The binder, an antibody Fv, covers a largely nonpolar patch on a SPOR domain-containing protein from Eubacteriales. At its centre is a short alanine-alanine-cysteine loop between a strand and a helix, with a proline-glycine loop nearby.

Target: MAETKSTKEAPIRVIAGTFPAACGDYAKKLKERLEAAEMKDFKVEPAKDMPGYIMVSAERGSREEAKQLIEQAAAKKIRLSM

Starting binder: VH: QVQLQESGPGLVKPSETLSLTCTVSGFSISLFAWHWVRQAPGKGLEWLGVIFKVTIISYNTPFTSRLTISVDTSKNQFSLKLSSVTAADTAVYYCARDYRAGFDHWGQGTLVTVSS VL: EIVLTQSPDFQSVTPKEKVTITCRASQSVRNVLHWYQQKPDQSPKLLIKHASTLQSGIPSRFSGSGSGTDFTLTINSLEAEDAATYYCQQTFSSPVTFGQGTKLEIK

All structures and binding effects described here are computed, and none is measured. Binder residues carry VH or VL and are numbered sequentially along each chain; residues without a chain label are the target's. Each mutant is built on, and compared with, the template, meaning the best design so far.

## Mutant 1

Problem: VH Thr55, in CDR-H2, has no lasting target contact. What does VH T55Y do?

Solution: Predicted binding is about the same, so the template stays. The tyrosine reaches Ile78, but framework VH Trp47 loses Ala22, perhaps cancelling the gain.

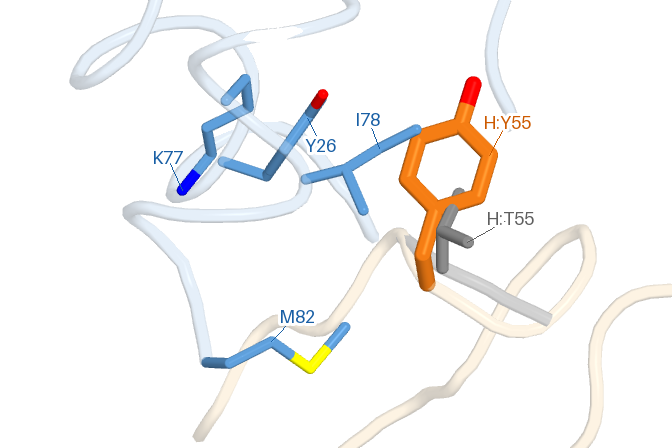
VH T55Y near Tyr26, Ile78 and Met82, with the old side chain gray, the new one orange and target residues blue. Only one of the repeated predictions is pictured each time, with dashes for its possible hydrogen bonds; the text follows the consensus of the predictions, so the two can differ.

## Mutant 2

Problem: VH Phe52, in CDR-H2, rests against Phe19 and Pro20. How does VH F52D fare?

Solution: Predicted binding hardly changes, and the edit is not kept. Aspartate retains Pro20 and loses Phe19, suggesting that the ring is dispensable in this template.

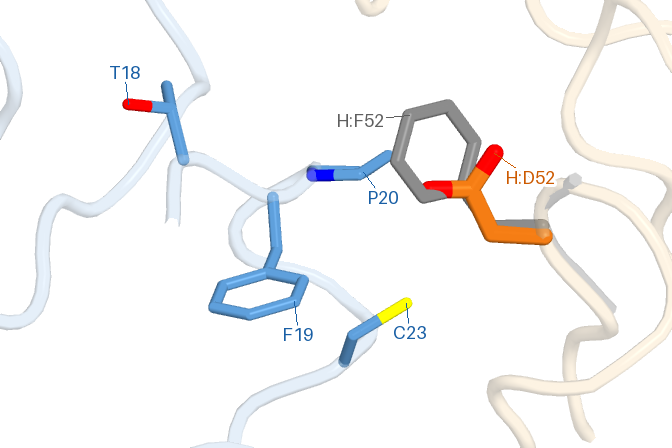
VH F52D beside Phe19 and Pro20.

## Mutant 3

Problem: VH V54G removes a CDR-H2 side chain that makes no regular target contact. What follows?

Solution: This mutant is expected to be a stronger binder and becomes the template. Glycine makes no regular contact either, and VH Ala101 loses its packing against Gly52. The contacts do not explain the gain.

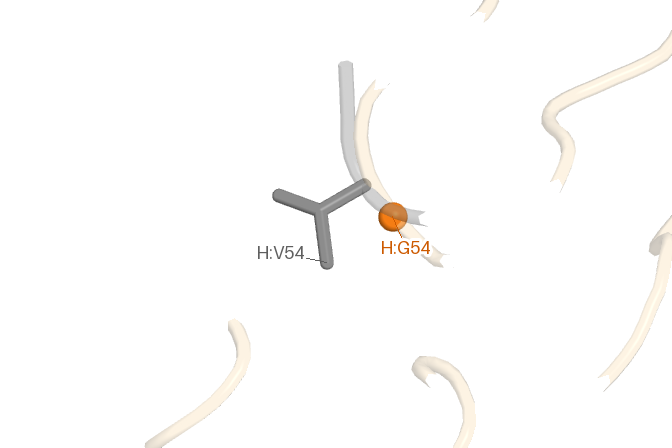
VH V54G, with no target residue close enough to draw.

## Mutant 4

Problem: VH Tyr59, in CDR-H2, only grazes Asp25. Does VH Y59Q matter?

Solution: Predicted binding is weaker, so tyrosine stays. Glutamine grazes Asp25 too; the ring may instead matter for supporting the binder's own loop.

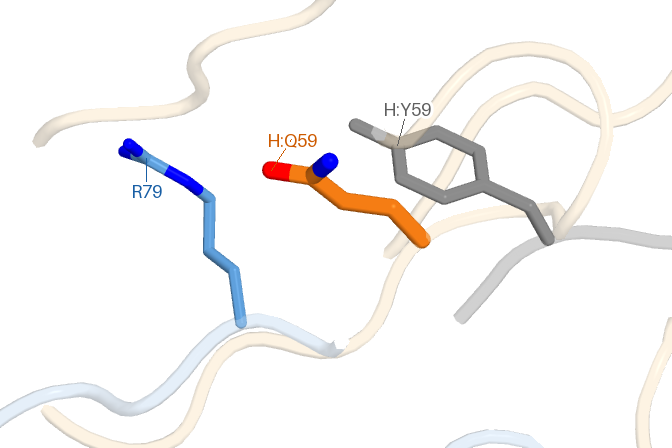
VH Y59Q, shown with Arg79.

## Mutant 5

Problem: VH A33N/F52M comes with VL N31W. VH Ala33 (CDR-H1) brushes Pro20, VH Phe52 lies against Phe19 and Pro20, and VL Asn31 (CDR-L1) brushes Pro51. What is the result?

Solution: Predicted binding is far weaker, and the edits are dropped. The mutant cannot be placed reliably on the target. Added bulk beside the two prolines may crowd the interface, but no single edit can be blamed.

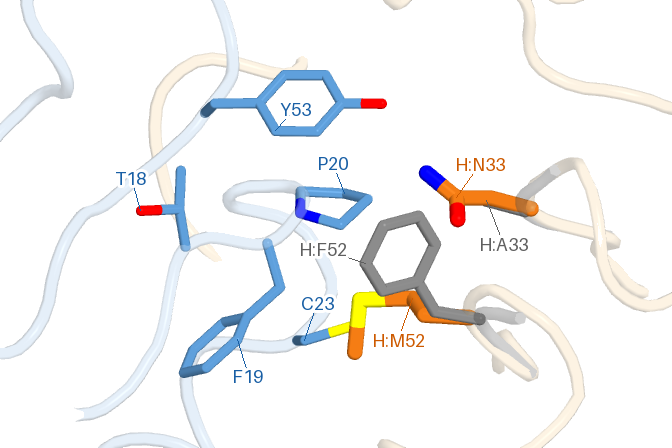
VH A33N/F52M overlaid on the template's pose, near Phe19, Pro20 and Tyr53.

## Mutant 6

Problem: VH Phe52 meets Phe19 and Pro20, VH Ile56 (CDR-H2) meets Cys23 and Tyr26, and VH Ala101 (CDR-H3) skims Pro51, Gly52 and Tyr53. What does VH F52W/I56W/A101W do?

Solution: The mutant is expected to be a far weaker binder, so the template stands. No trustworthy bound arrangement emerges, possibly because three tryptophans need more room than this surface offers.

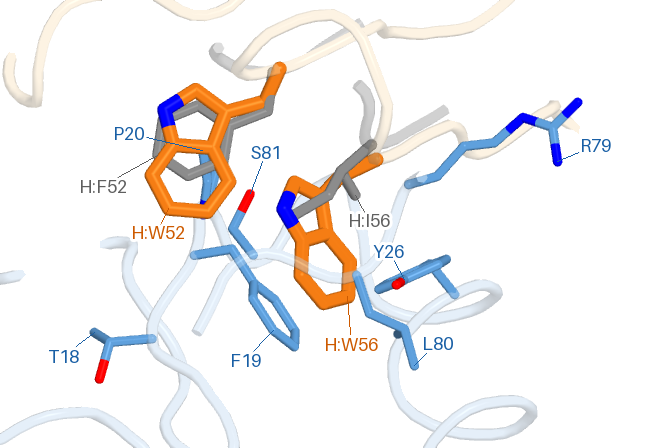
VH F52W/I56W overlaid on the template's pose, near Phe19, Pro20 and Tyr26.

## Mutant 7

Problem: VL Ser94, in CDR-L3, shares a backbone-to-backbone hydrogen bond with Ala21, bonds to the backbone of Ala22 and nestles against that residue. How does VL S94F compare?

Solution: Predicted binding is far weaker, and serine stays. The mutant's placement is too uncertain to assign contacts. A phenyl ring probably cannot fit where the two backbones approach so closely.

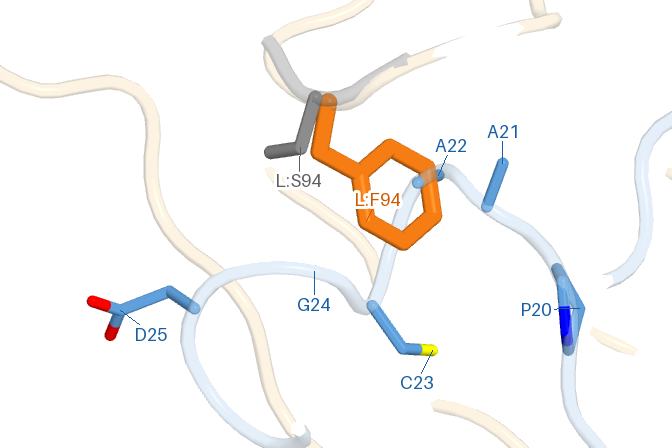
VL S94F overlaid on the template's pose, beside Ala21, Ala22 and Cys23.

## Mutant 8

Problem: VL Val32, in CDR-L1, sits against Pro51 and Gly52. What comes of VL V32L?

Solution: A weaker binder is expected, so valine remains. Leucine keeps Gly52 but loses Pro51, while VH Trp47 loses Ala22 and VL Phe92 loses Pro46. The longer side chain may nudge the partners apart.

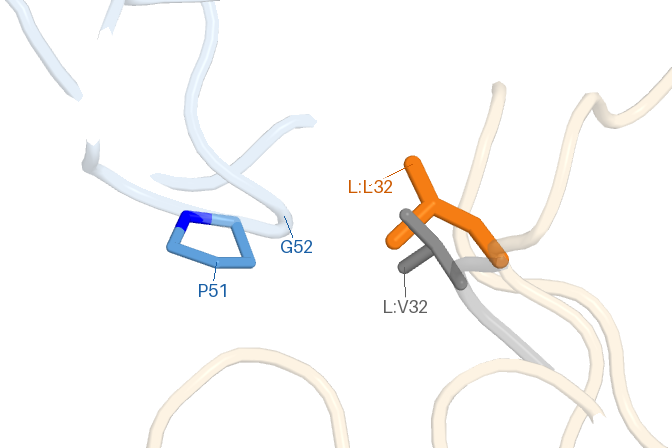
VL V32L beside Pro51 and Gly52.

## Mutant 9

Problem: VL Ser93, in CDR-L3, lightly touches Ala21. What is the effect of VL S93G?

Solution: Predicted binding is essentially unchanged, and the template stays. Glycine touches Ala21 just as lightly, so the serine side chain seems to contribute little.

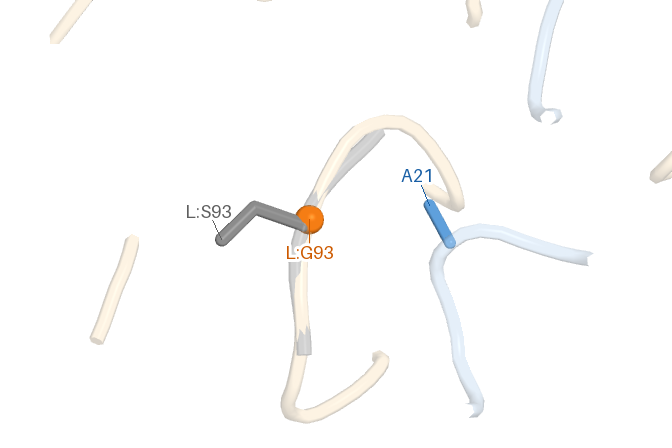
VL S93G beside Ala21.

## Mutant 10

Problem: VH F52Y/F103W joins VL N31S. VH Phe52 contacts Phe19 and Pro20, VH Phe103 (CDR-H3) has no lasting target contact, and VL Asn31 grazes Pro51. What happens?

Solution: Predicted binding is stronger, and all three edits enter the template. Tyrosine keeps Phe19 and Pro20, while neither the tryptophan nor the serine steadily contacts the target. The ring plausibly suits this nonpolar pair, but the contacts do not reveal which edit helps.

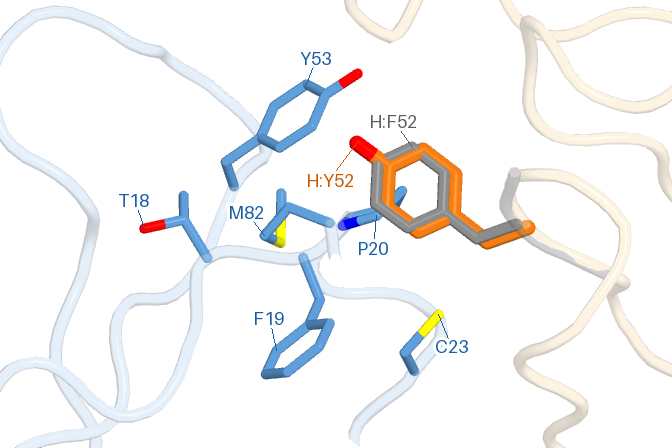
VH F52Y near Phe19, Pro20 and Tyr53.

## Mutant 11

Problem: VH Ile29 (CDR-H1) lacks regular target contact, VH Lys53 (CDR-H2) leans on Met82 and hydrogen-bonds to its backbone, and VL Phe92 (CDR-L3) covers Pro46. What does VH I29L/K53Q with VL F92D do?

Solution: A comparable binder is expected, and the edits are not kept. Leucine and glutamine make no steady contact, aspartate only brushes Ala21, and VH Tyr52 gains target Tyr53. The Met82 and Pro46 contacts may be minor, or their loss may be offset.

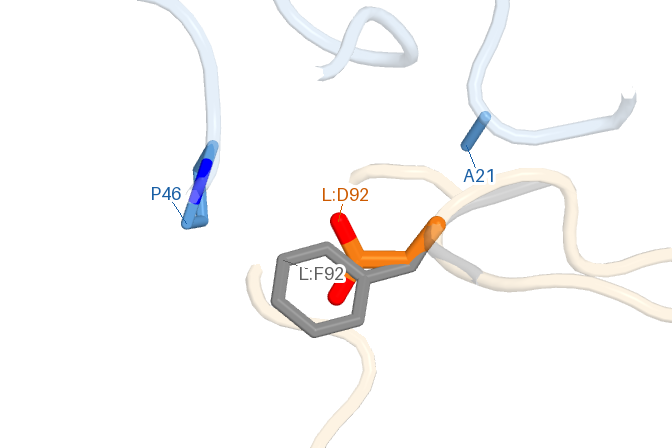
VL F92D with Ala21 and Pro46.

## Mutant 12

Problem: VH Ile56 contacts Phe19, Cys23 and Tyr26. VL Ser93 grazes Ala21, and VL Ser94 bonds to the Ala21 backbone and rests on Ala22. How does VH I56M with VL S93Y/S94P fare?

Solution: Predicted binding is far weaker, so the template stands. Methionine loses Cys23, tyrosine still only grazes Ala21, and proline lies against Ala21 and Gly24 without the hydrogen bond. VH Ser58 loses its bond to the Asp25 backbone and VL Arg30 leaves Pro46, suggesting a shift across the interface.

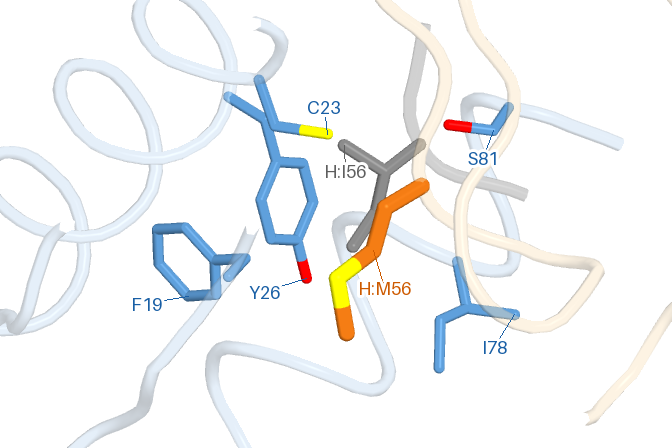
VH I56M near Phe19, Cys23 and Tyr26.

## Mutant 13

Problem: What does VL S94P do alone, replacing the serine that engages Ala21 and Ala22?

Solution: The mutant is expected to be a weaker binder and is set aside. Proline again meets Ala21 and Gly24, and VH Ser58 again loses Asp25. Proline's rigid ring and missing backbone NH probably disturb the fit against the loop. The drop is smaller than in mutant 12, implying a further cost from one or both of the other edits there.

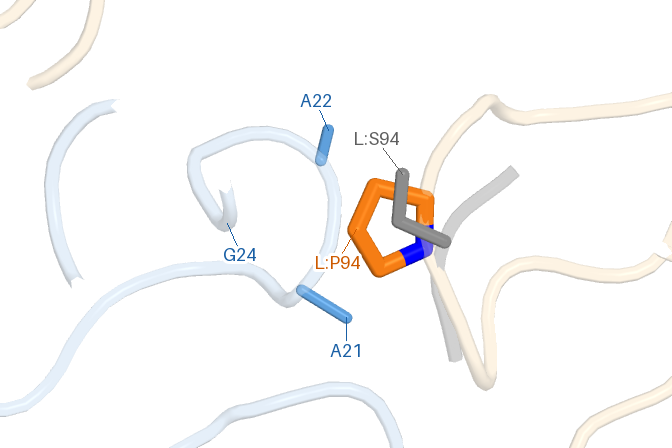
VL S94P beside Ala21, Ala22 and Gly24.

## Mutant 14

Problem: VH Val50 (CDR-H2) and VL Val96 (CDR-L3) both press on Ala22, while VH Ile56 meets Phe19, Cys23 and Tyr26. What follows from VH V50W/I56S with VL V96L?

Solution: Predicted binding is far weaker, and nothing is carried forward. The complex cannot be modelled with confidence. Crowding around Ala22 and lost nonpolar packing at VH position 56 are both plausible causes.

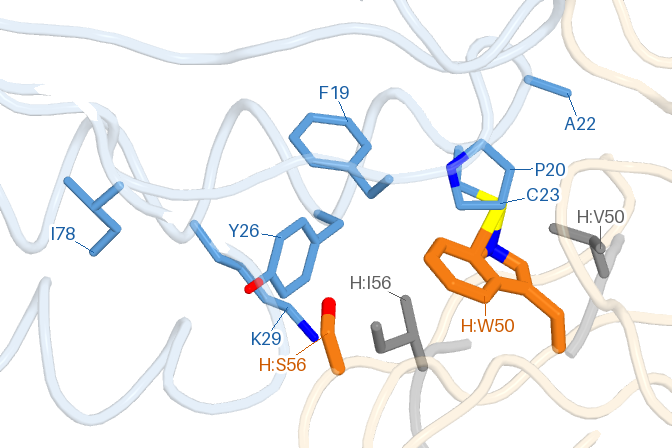
VH V50W/I56S near Phe19, Ala22, Cys23 and Tyr26.

## Mutant 15

Problem: VH Gly54 has no lasting target contact. What does VH G54V, which restores the starting residue, do?

Solution: This mutant is expected to be a far stronger binder and becomes the template. Valine has no lasting contact either, and VH Ser58 loses its bond to Asp25, so the contacts leave the gain unexplained. Since the opposite edit is favored in mutant 3, the effect may depend on the edits adopted in mutant 10, perhaps through loop shape.

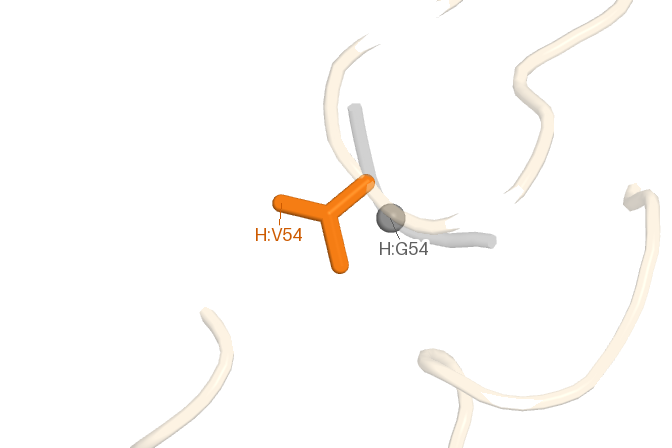
VH G54V, with no target residue near enough to show.

## Mutant 16

Problem: VH Ser58 (CDR-H2) touches Cys23 and hydrogen-bonds to the Tyr26 backbone, VH Asp98 (CDR-H3) skims Pro20, and VL Ser94 rests on Ala22. How does VH S58K/D98S with VL S94F compare?

Solution: A far weaker binder is expected, so the template stays. No dependable binding geometry emerges. VL S94F, damaging alone in mutant 7, may be enough to explain this, leaving the other edits unresolved.

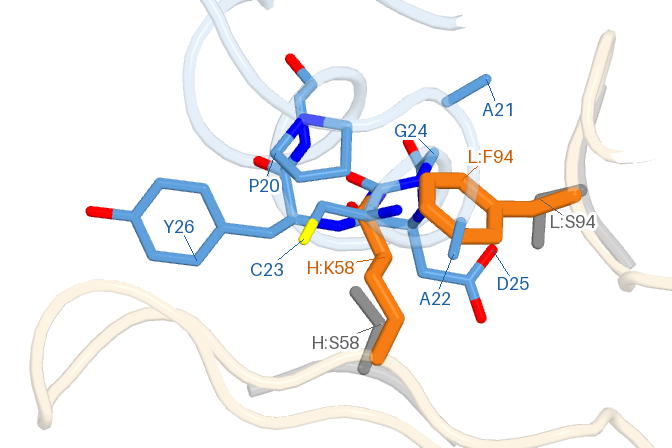
VH S58K and VL S94F overlaid on the template's pose, near Ala22, Cys23 and Tyr26.

## Mutant 17

Problem: VH Ile57 (CDR-H2), VH Asp98 and VL Ser93 make glancing contact with Tyr26, Pro20 and Ala21, respectively. What does VH I57T/D98T with VL S93Y do?

Solution: Predicted binding is weaker, and the edits are dropped. VH Thr57 and VL Tyr93 keep their glancing contacts, while VH Thr98 has no steady one. VH Tyr52 gains Cys23 and VL Ser94 bonds to the Ala22 backbone, but VL Arg30 loses Pro46. These mixed changes point to no clear cause.

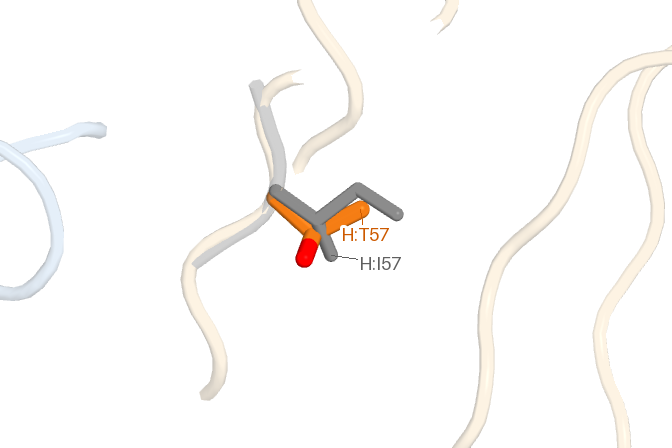
VH I57T, with no target residue within drawing range.

## What the target wants

The best design is mutant 15, which differs from the start by VH F52Y/F103W and VL N31S. Its predicted binding is far stronger than the start's, and its interface is modelled with confidence.

Final binder: VH: QVQLQESGPGLVKPSETLSLTCTVSGFSISLFAWHWVRQAPGKGLEWLGVIYKVTIISYNTPFTSRLTISVDTSKNQFSLKLSSVTAADTAVYYCARDYRAGWDHWGQGTLVTVSS VL: EIVLTQSPDFQSVTPKEKVTITCRASQSVRSVLHWYQQKPDQSPKLLIKHASTLQSGIPSRFSGSGSGTDFTLTINSLEAEDAATYYCQQTFSSPVTFGQGTKLEIK

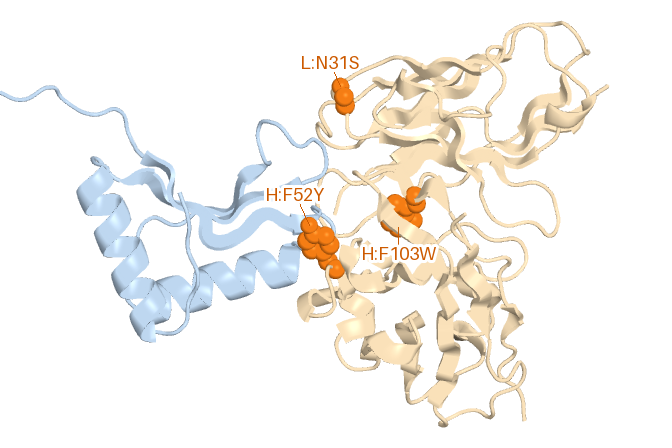
The final complex, with the target pale blue, the binder pale orange and side chains that differ from the start as orange spheres.

The predictions favor a close fit around Ala22, provided by VH Trp47, compact valines at VH 50 and VL 96, and a small serine at VL 94. Alongside, nonpolar VH Ile56 spans Phe19, Cys23 and Tyr26, and small, polar VH Ser58 bonds to the Tyr26 backbone. VH Tyr52 covers Phe19 and Pro20, although aspartate is tolerated there in the starting design.

VL Val32 suits Pro51 and Gly52 better than leucine does, with VL His50 also on Pro51. VL Arg30 and VL Phe92 cover Pro46, though the phenylalanine appears replaceable. Outside the main contacts, the predictions favor tyrosine at VH 59 and, in the final background, valine at VH 54. They disfavor phenylalanine or proline at VL 94, and combinations that add bulk around the target's two loops.